The target is NACHT, LRR and PYD domains-containing protein 1b allele 3-like, from Myripristis murdjan.

Target sequence: MSGDRHFVDKYRDALIQKVSLVEPVMGELLNRFVIDQEGYNRVMAQRTNQEKMKELYAGPLNACGPDEKDTFYHILNQLEPYLILELKSTK

Starting minibinder sequence: MSEEEEIEETVERLLRNLRREPRRGLRMLRRAARLARLGGAMARIVERVRARAEELPADTRREVRRILA

Computed backbone of the complex, before any changes:
Amino acid sequence: MSGDRHFVDKYRDALIQKVSLVEPVMGELLNRFVIDQEGYNRVMAQRTNQEKMKELYAGPLNACGPDEKDTFYHILNQLEPYLILELKSTK
Amino acid sequence: MSEEEEIEETVERLLRNLRREPRRGLRMLRRAARLARLGGAMARIVERVRARAEELPADTRREVRRILA
Repeated sequence: MSGDRHFVDKYRDALIQKVSLVEPVMGELLNRFVIDQEGYNRVMAQRTNQEKMKELYAGPLNACGPDEKDTFYHILNQLEPYLILELKSTK
Repeated sequence: MSEEEEIEETVERLLRNLRREPRRGLRMLRRAARLARLGGAMARIVERVRARAEELPADTRREVRRILA
């Protein structure tokens, strides 16, 4: 259990540093009911992409299970495909 | 994942929110209903939630039907 991590948890620090299309990602999370409006507003109130991504992980995603994290992964892969490819290729 | 699978997963998640946290789920649904007026994927999601309202507890089901009337 604790040794197996979801992709988005394994690459948390890299995703925080490198995701650039944060607003589109947040919109998709909202529209797919992964997060609610209150969570969306709290994240989007942060100033920088890195601060938004940190708040996303610390707040709305912290309570999410594997289903929600799979959806987050798919959104990232749709919007940031080269970033996802890069992370999959990291050795 | 196909678009159809994404729609169905999204429908399932909204129904789960409606069951587990009705107040939160109903707020999500009200927003979804407003967006559905523009058509597209949200309209399909809302219509499937309407069709499956029988799966919800009675009080929540009534509110869902009122919102989607």

All structures and binding effects described here are computed predictions, and none has been measured.

## Design 1: Ala41

The first mutation changes alanine 41 to arginine in helix 3 of the binder, where the alanine makes no lasting contact with the target. The variant shows improved predicted binding and becomes the parent, the design on which further mutations are made. Arg41 lies near the like charge of target Arg32, which does not explain a gain. Elsewhere, binder Glu9 acquires a hydrogen bond to target Thr71 that may contribute.

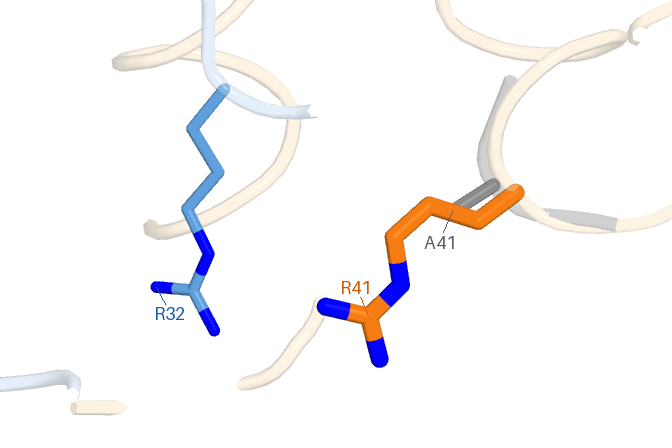
Alanine 41 to arginine beside target Arg32, with the old side chain in gray, the new in orange and the target residue in blue. Here and below, any dashes link polar atoms that lie close in one sampled model; the text follows the consensus of the predictions, so the two can differ.

## Design 2: Glu6 and Arg31

Glutamate 6 to tryptophan is combined with arginine 31 to methionine. In the parent, Glu6 in helix 1 only grazes target Arg32, while Arg31 in helix 2 rests on target Leu30 and hydrogen-bonds to Asn31. The pair seems to hurt predicted binding severely and is discarded. No reliable bound arrangement emerges. Methionine cannot reproduce arginine's hydrogen bonding and tryptophan may be too bulky, but their effects cannot be separated.

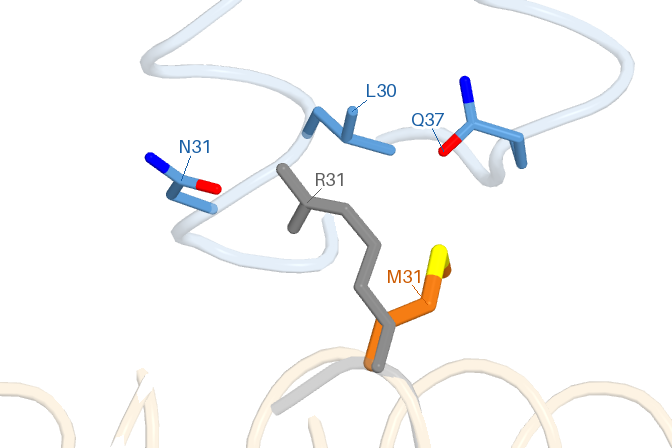
Arginine 31 to methionine, overlaid on the parent's pose, with target Leu30, Asn31 and Gln37.

## Design 3: Thr10

Threonine 10 to serine removes a methyl group from a helix 1 residue lying against target Arg32 and Phe33. With serine installed, the binder is expected to be inferior, so threonine stays. The binder docks differently, and Ser10 touches only Phe33. In this parent, the methyl group may help to seat the helix against the target.

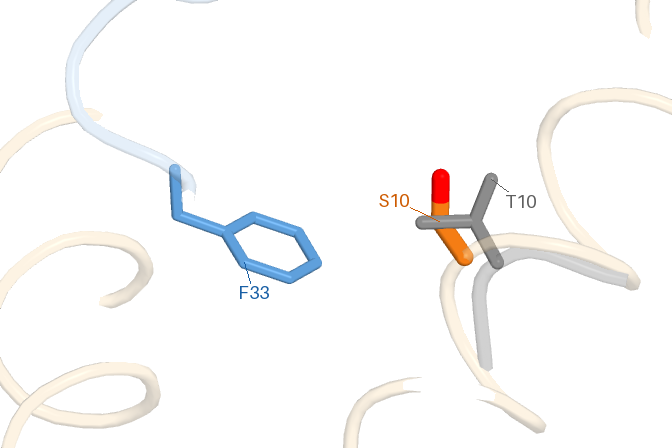
Threonine 10 to serine with target Phe33, the parent overlaid on the new pose.

## Design 4: Arg13 and Arg24

This design pairs arginine 13 to aspartate with arginine 24 to methionine. From helix 1, Arg13 lies against target Phe33, Val34 and Thr71, hydrogen-bonds to Thr71 and the Arg32 backbone, and forms a salt bridge with Asp67. From helix 2, Arg24 rests on target Asp36 and pairs with its charge.

Against the target, the variant is predicted to perform far worse than the parent, which is retained. It cannot be placed on the target with confidence. Losing the salt bridges and introducing a carboxylate near acidic target residues is a plausible cause, although neither mutation is isolated.

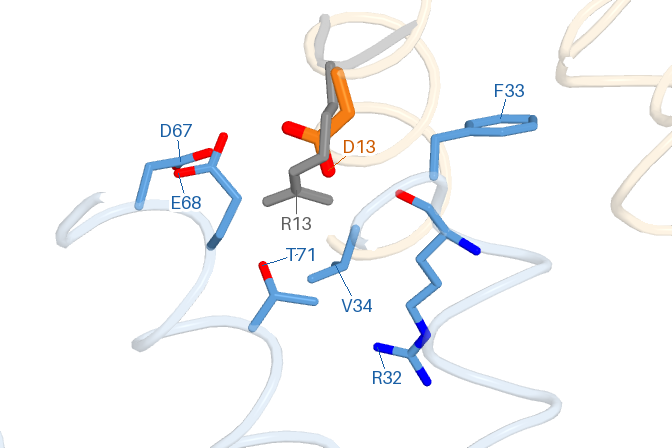
Arginine 13 to aspartate, overlaid on the parent's pose, with target Arg32, Phe33, Val34, Asp67, Glu68 and Thr71.

## Design 5: Leu14

Leucine 14 to aspartate alters a helix 1 side chain that sits against target Phe33. Taken alone, this variant may well bind far less tightly than the parent, according to the prediction, and it is dropped. No dependable binding mode is found. A carboxylate is costly to remove from water and is probably a poor substitute for leucine beside an aromatic ring.

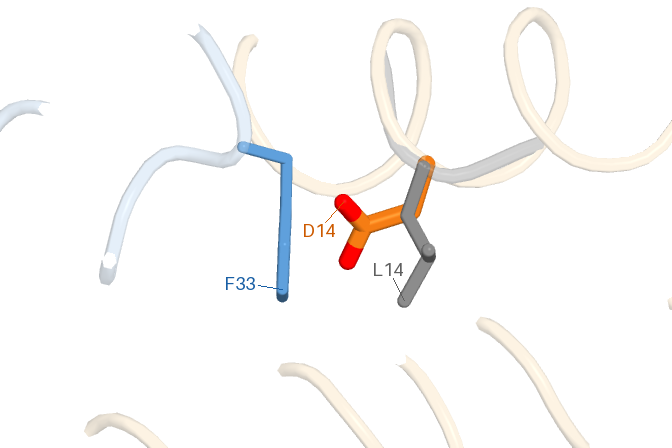
Leucine 14 to aspartate, overlaid on the parent's pose, with target Phe33.

## Design 6: Thr60

Threonine 60 to valine falls in helix 4, at a position without persistent target contact. The variant shows improved computed binding and becomes the parent, carrying Arg41 with it. Val60 does not engage the target either, so contacts leave the gain unexplained. Exchanging a hydroxyl for a methyl group could improve the binder's internal packing.

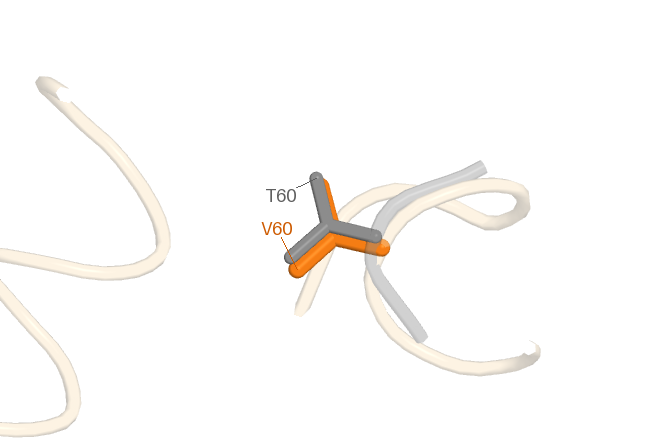
Threonine 60 to valine, with no target residue close enough to draw.

## Design 7: Glu6 and Glu12

Helix 1 receives glutamate 6 to isoleucine and glutamate 12 to aspartate. In the current parent, Glu6 forms a salt bridge with target Arg32 and a hydrogen bond to Gln78, whereas Glu12 has no regular target partner. Together the mutations seem to help predicted binding, and both pass into the new parent.

Ile6 now leans on target Arg32, binder Glu9 takes up a salt bridge with that arginine, and Asp12 stays out of the interface. The helix may benefit from adding nonpolar contact while preserving a charge pair, but this comparison cannot credit either mutation alone.

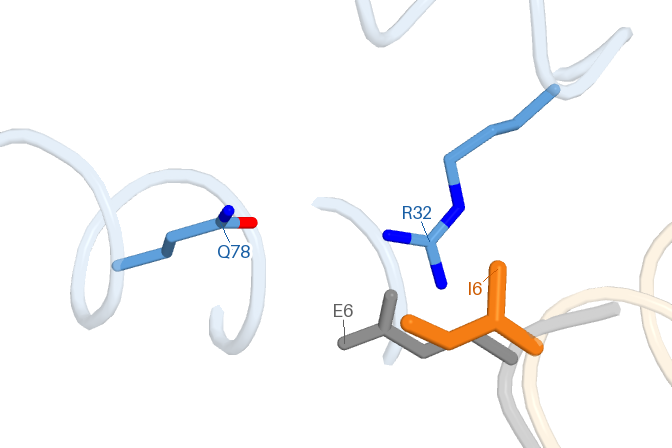
Glutamate 6 to isoleucine, with target Arg32 and Gln78.

## Design 8: Ile7

Isoleucine 7 to valine shortens a helix 1 residue that has no sustained contact with the target. With valine installed, the binder is predicted to be equivalent, and the parent is kept. Val7 also remains outside the interface, where the lost carbon appears dispensable.

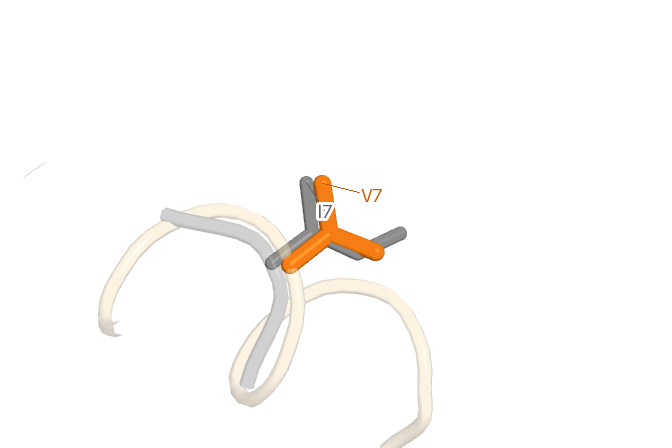
Isoleucine 7 to valine, with no target residue near enough to show.

## Design 9: Arg13

Arginine 13 to glutamine replaces the side chain that contacts target Phe33, Val34 and Thr71 and hydrogen-bonds to Thr71 and the Arg32 backbone. Against the target, the modelled variant performs far worse than the parent and is set aside. The binder adopts another orientation, with Gln13 against target Tyr82. Glutamine can donate hydrogen bonds, but it probably lacks the reach and charge that suit the original site.

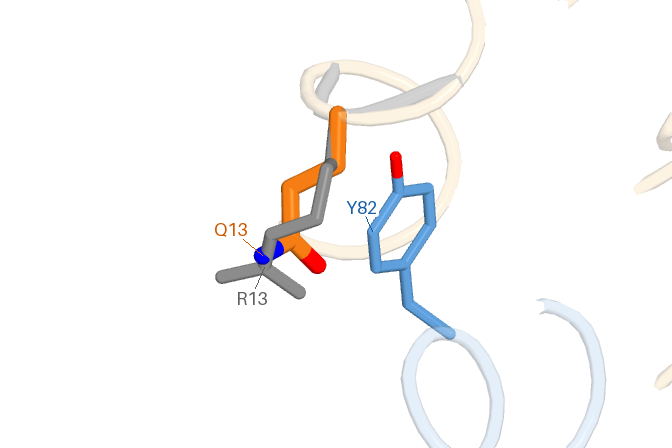
Arginine 13 to glutamine with target Tyr82, the parent overlaid on the new pose.

## Design 10: Leu56

Leucine 56 to isoleucine moves a side-chain branch at a binder loop position with no stable target contact. On its own, the variant is expected to bind about as tightly as the parent and is not adopted. Ile56 gains no target partner, consistent with a conservative exchange outside the interface.

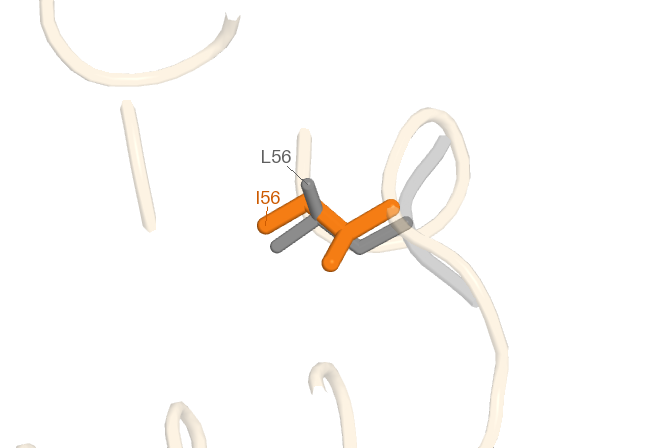
Leucine 56 to isoleucine, with no target residue within drawing range.

## Design 11: Leu18

Leucine 18 to methionine changes a helix 1 residue that does not consistently meet the target. The variant shows essentially unchanged predicted binding, and leucine is retained. Met18 is similarly uninvolved, and one hydrophobic side chain presumably serves as well as the other.

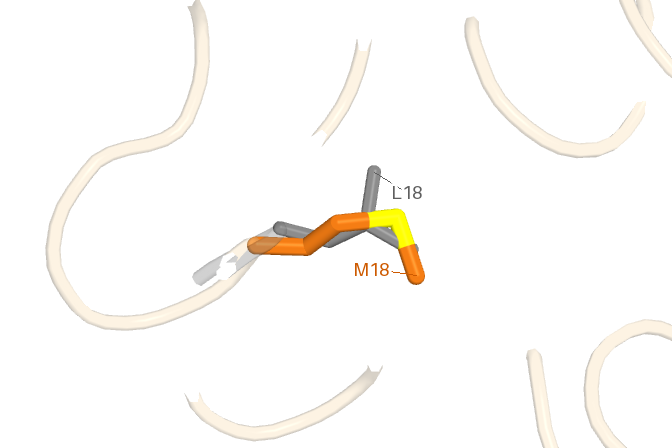
Leucine 18 to methionine, with no target residue close enough to include.

## Design 12: Asp12

Aspartate 12 to glutamate restores the starting residue at a helix 1 position lacking a target partner. The reversal seems not to matter for predicted binding, so the parent keeps Asp12. Glu12 again forms no lasting contact. Because Ile6 is still present, this comparison points to the mutation at position 6 as the source of the gain in design 7.

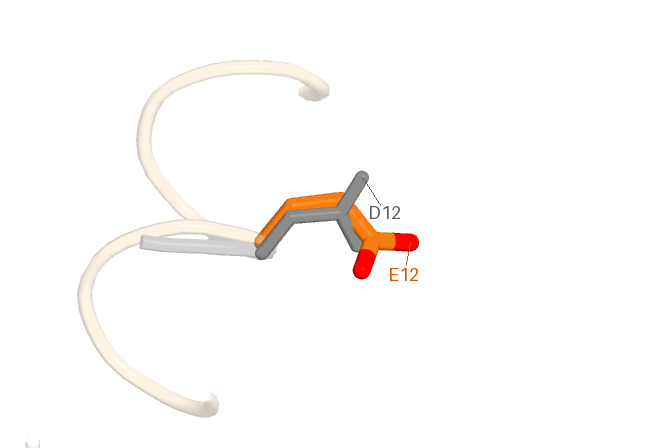
Aspartate 12 to glutamate, with no target residue near enough to draw.

## Design 13: Arg13

Arginine 13 to histidine puts a ring in place of the chain that spans the target's Arg32 backbone, Phe33, Val34 and Thr71. With histidine installed, the binder is predicted to be greatly inferior, and the parent stands.

His13 keeps the contact and hydrogen bond with target Thr71 and touches Asp67 and Glu68, while binder Glu9 also settles against Thr71. However, histidine no longer engages target Arg32, Phe33 or Val34. Like glutamine, this shorter and largely neutral residue appears unable to bridge the target's loop and the helix bearing Thr71.

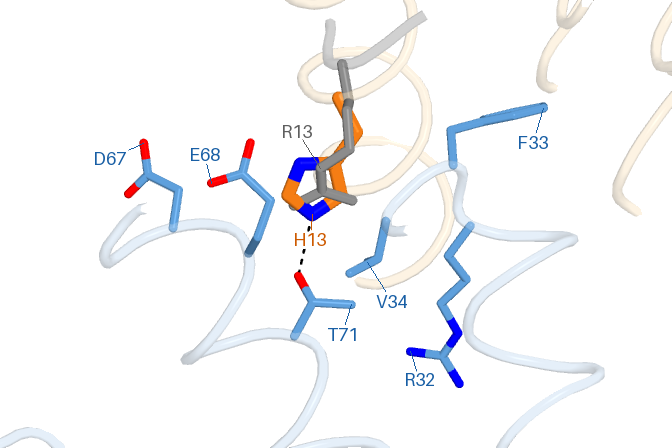
Arginine 13 to histidine, with target Arg32, Phe33, Val34, Asp67, Glu68 and Thr71.

## Design 14: Arg31

Arginine 31 to isoleucine alters the helix 2 residue that lies on target Leu30 and hydrogen-bonds to Asn31 and Gln37. Against the target, the variant is computed to perform far worse than the parent and is not kept.

The binder shifts, bringing Ile31 onto target Phe33 and Asp36. Binder Ile6, Glu9 and Thr10 lose their hold on target Arg32. Instead, binder Arg13 touches target Asp67, binder Arg20 forms a salt bridge with it, and binder Asn17 hydrogen-bonds to target Glu68. Arginine's polar tip, absent from both isoleucine and the earlier methionine, probably fixes this edge of the interface.

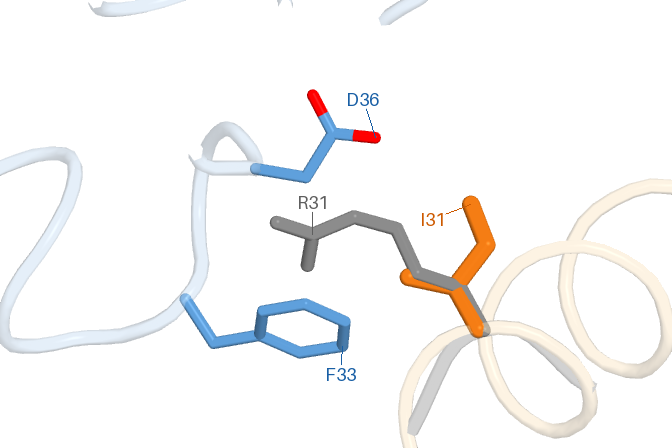
Arginine 31 to isoleucine with target Phe33 and Asp36, the parent overlaid on the new pose.

## Design 15: Ile6

Isoleucine 6 to valine trims the helix 1 side chain resting on target Arg32. Taken alone, the modelled variant may well bind as tightly as the parent, which remains in place. Val6 preserves the contact, suggesting that a smaller branched hydrophobic residue is sufficient.

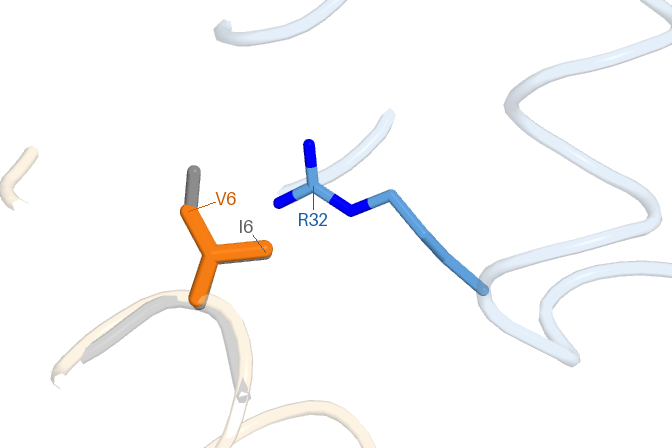
Isoleucine 6 to valine, with target Arg32.

## Design 16: Met1

Methionine 1 to glutamate changes the binder's N-terminal residue, which lies against target His74. The variant shows about the same predicted binding and is not carried forward. Glu1 still touches His74 and adds a salt bridge with target Arg32. A charge pair at a presumably mobile, solvated chain end may be worth little.

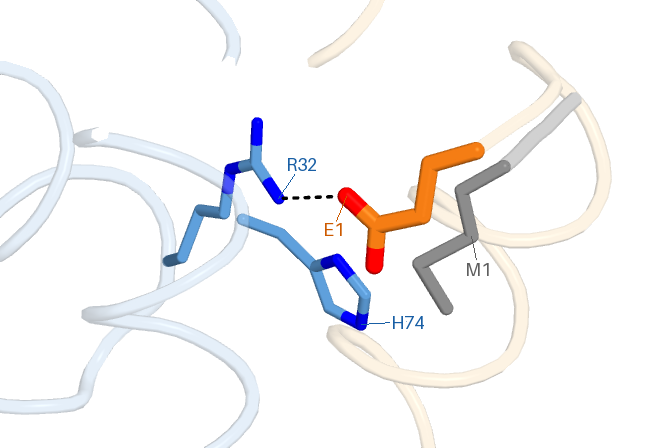
Methionine 1 to glutamate, with target Arg32 and His74.

## Design 17: Arg24

Arginine 24 to histidine replaces the helix 2 residue that contacts target Asp36 and forms a salt bridge with it. The mutation seems to hurt predicted binding greatly and is rejected.

In a displaced complex, His24 touches target Cys64 and hydrogen-bonds to Glu68, which also accepts a hydrogen bond from binder Asn17. Binder Arg13 leaves target Phe33 for Asp67 and Glu68, Glu9 loses its hydrogen bond to target Thr71, and Thr10 parts from target Arg32. A long cation paired with Asp36 thus appears to keep the binder in register.

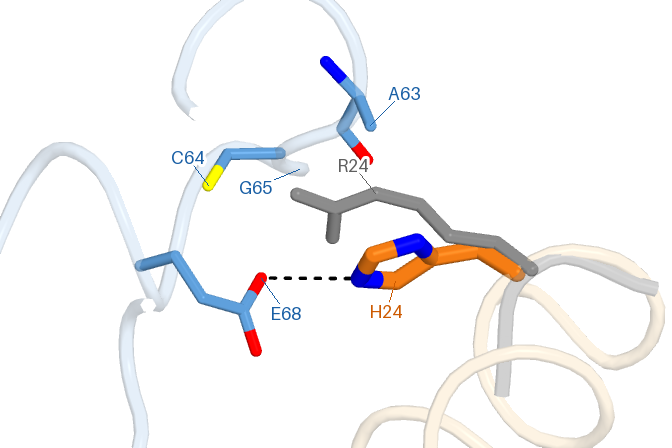
Arginine 24 to histidine with target Ala63, Cys64, Gly65 and Glu68, the parent overlaid on the new pose.

## Design 18: Met1 and Met28

Methionine 1 to glutamate is now joined by methionine 28 to valine. Met1 touches target His74, and Met28 in helix 2 covers target Phe33 and Asp36. With both installed, the binder is expected to be far inferior, and neither is retained.

Glu1 forms a salt bridge with target Arg32, while Val28 reaches only Phe33. As the binder slips, its Thr10 leaves target Arg32 and Phe33, its Glu9 loses the bond to target Thr71, and its Arg13 engages target Asp67, Glu68 and the Phe33 backbone. Since Glu1 alone is neutral, the short valine is the likelier cause, although a joint effect remains possible.

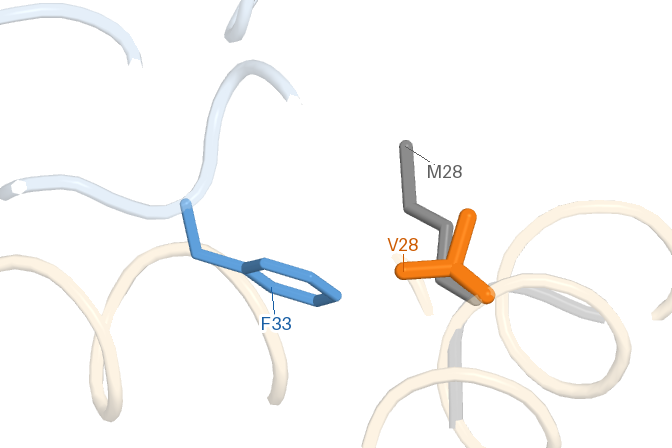
Methionine 28 to valine with target Phe33, the parent overlaid on the new pose.

## Design 19: Thr10 and Glu21

Threonine 10 to serine is combined with glutamate 21 to glutamine. Thr10 contacts target Arg32 and Phe33, whereas Glu21, in a binder loop, has no steady partner on the target. The variant is predicted to perform on par with the parent, which is kept.

Ser10 touches only target Phe33, Gln21 stays uninvolved, and binder Ile45 gains contact with Phe33. The contrast with design 3 suggests that serine's cost depends on context. Binder Ile6 and Glu9 may now hold target Arg32 adequately, or Gln21 or the Ile45 contact may compensate.

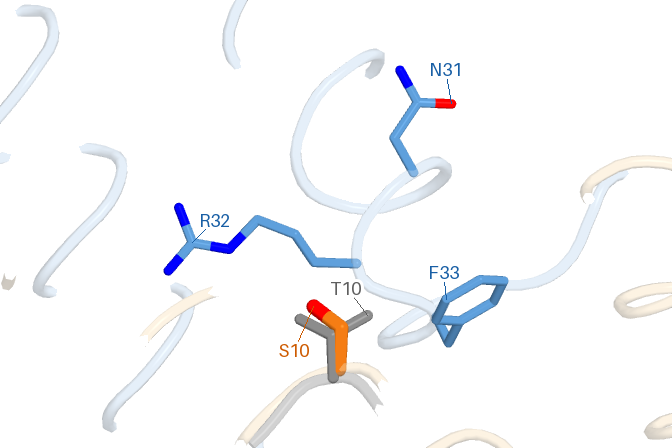
Threonine 10 to serine, with target Asn31, Arg32 and Phe33.

## The resulting binder

The best design overall is design 7, which carries glutamate 6 to isoleucine, glutamate 12 to aspartate, alanine 41 to arginine and threonine 60 to valine.

Its sequence is: MSEEEIIEETVDRLLRNLRREPRRGLRMLRRAARLARLGGRMARIVERVRARAEELPADVRREVRRILA

It is predicted to bind far better than the starting design, through a confidently modelled interface. Here binder Arg41 remains near target Arg32 but also forms a salt bridge with target Glu28, a possible reason for its benefit.

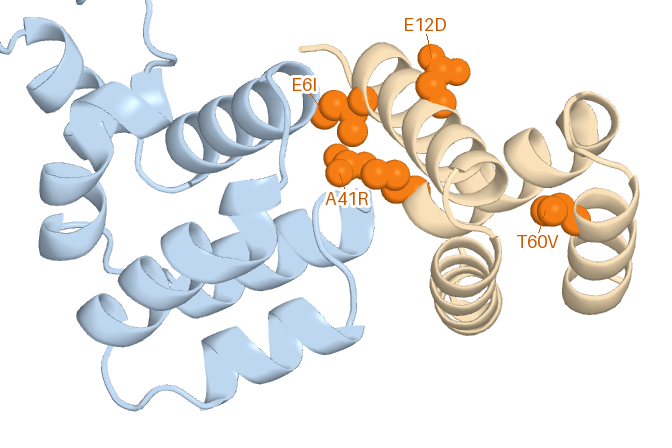
The whole final complex, with the target in pale blue, the binder in pale orange and side chains that differ from the start as orange spheres.

## What the target favors

The predictions favor a binder that surrounds target Phe33 with largely nonpolar side chains, here Thr10, Leu14, Met28, Ala32 and Met42, and secures that patch with arginines. Binder Arg13 links the target's Arg32 backbone to Thr71, Arg24 pairs with target Asp36, and Arg31 hydrogen-bonds to target Asn31 and Gln37. They also favor a branched hydrophobic residue at binder position 6 against target Arg32, arginine at 41 and, for reasons the contacts do not reveal, valine at 60.

Conservative changes at binder positions 7, 12, 18 and 56 make little predicted difference. The changes to avoid are shorter, neutral or acidic replacements for the arginines at 13, 24 and 31, a carboxylate at 14 and, probably, a short branched side chain at 28.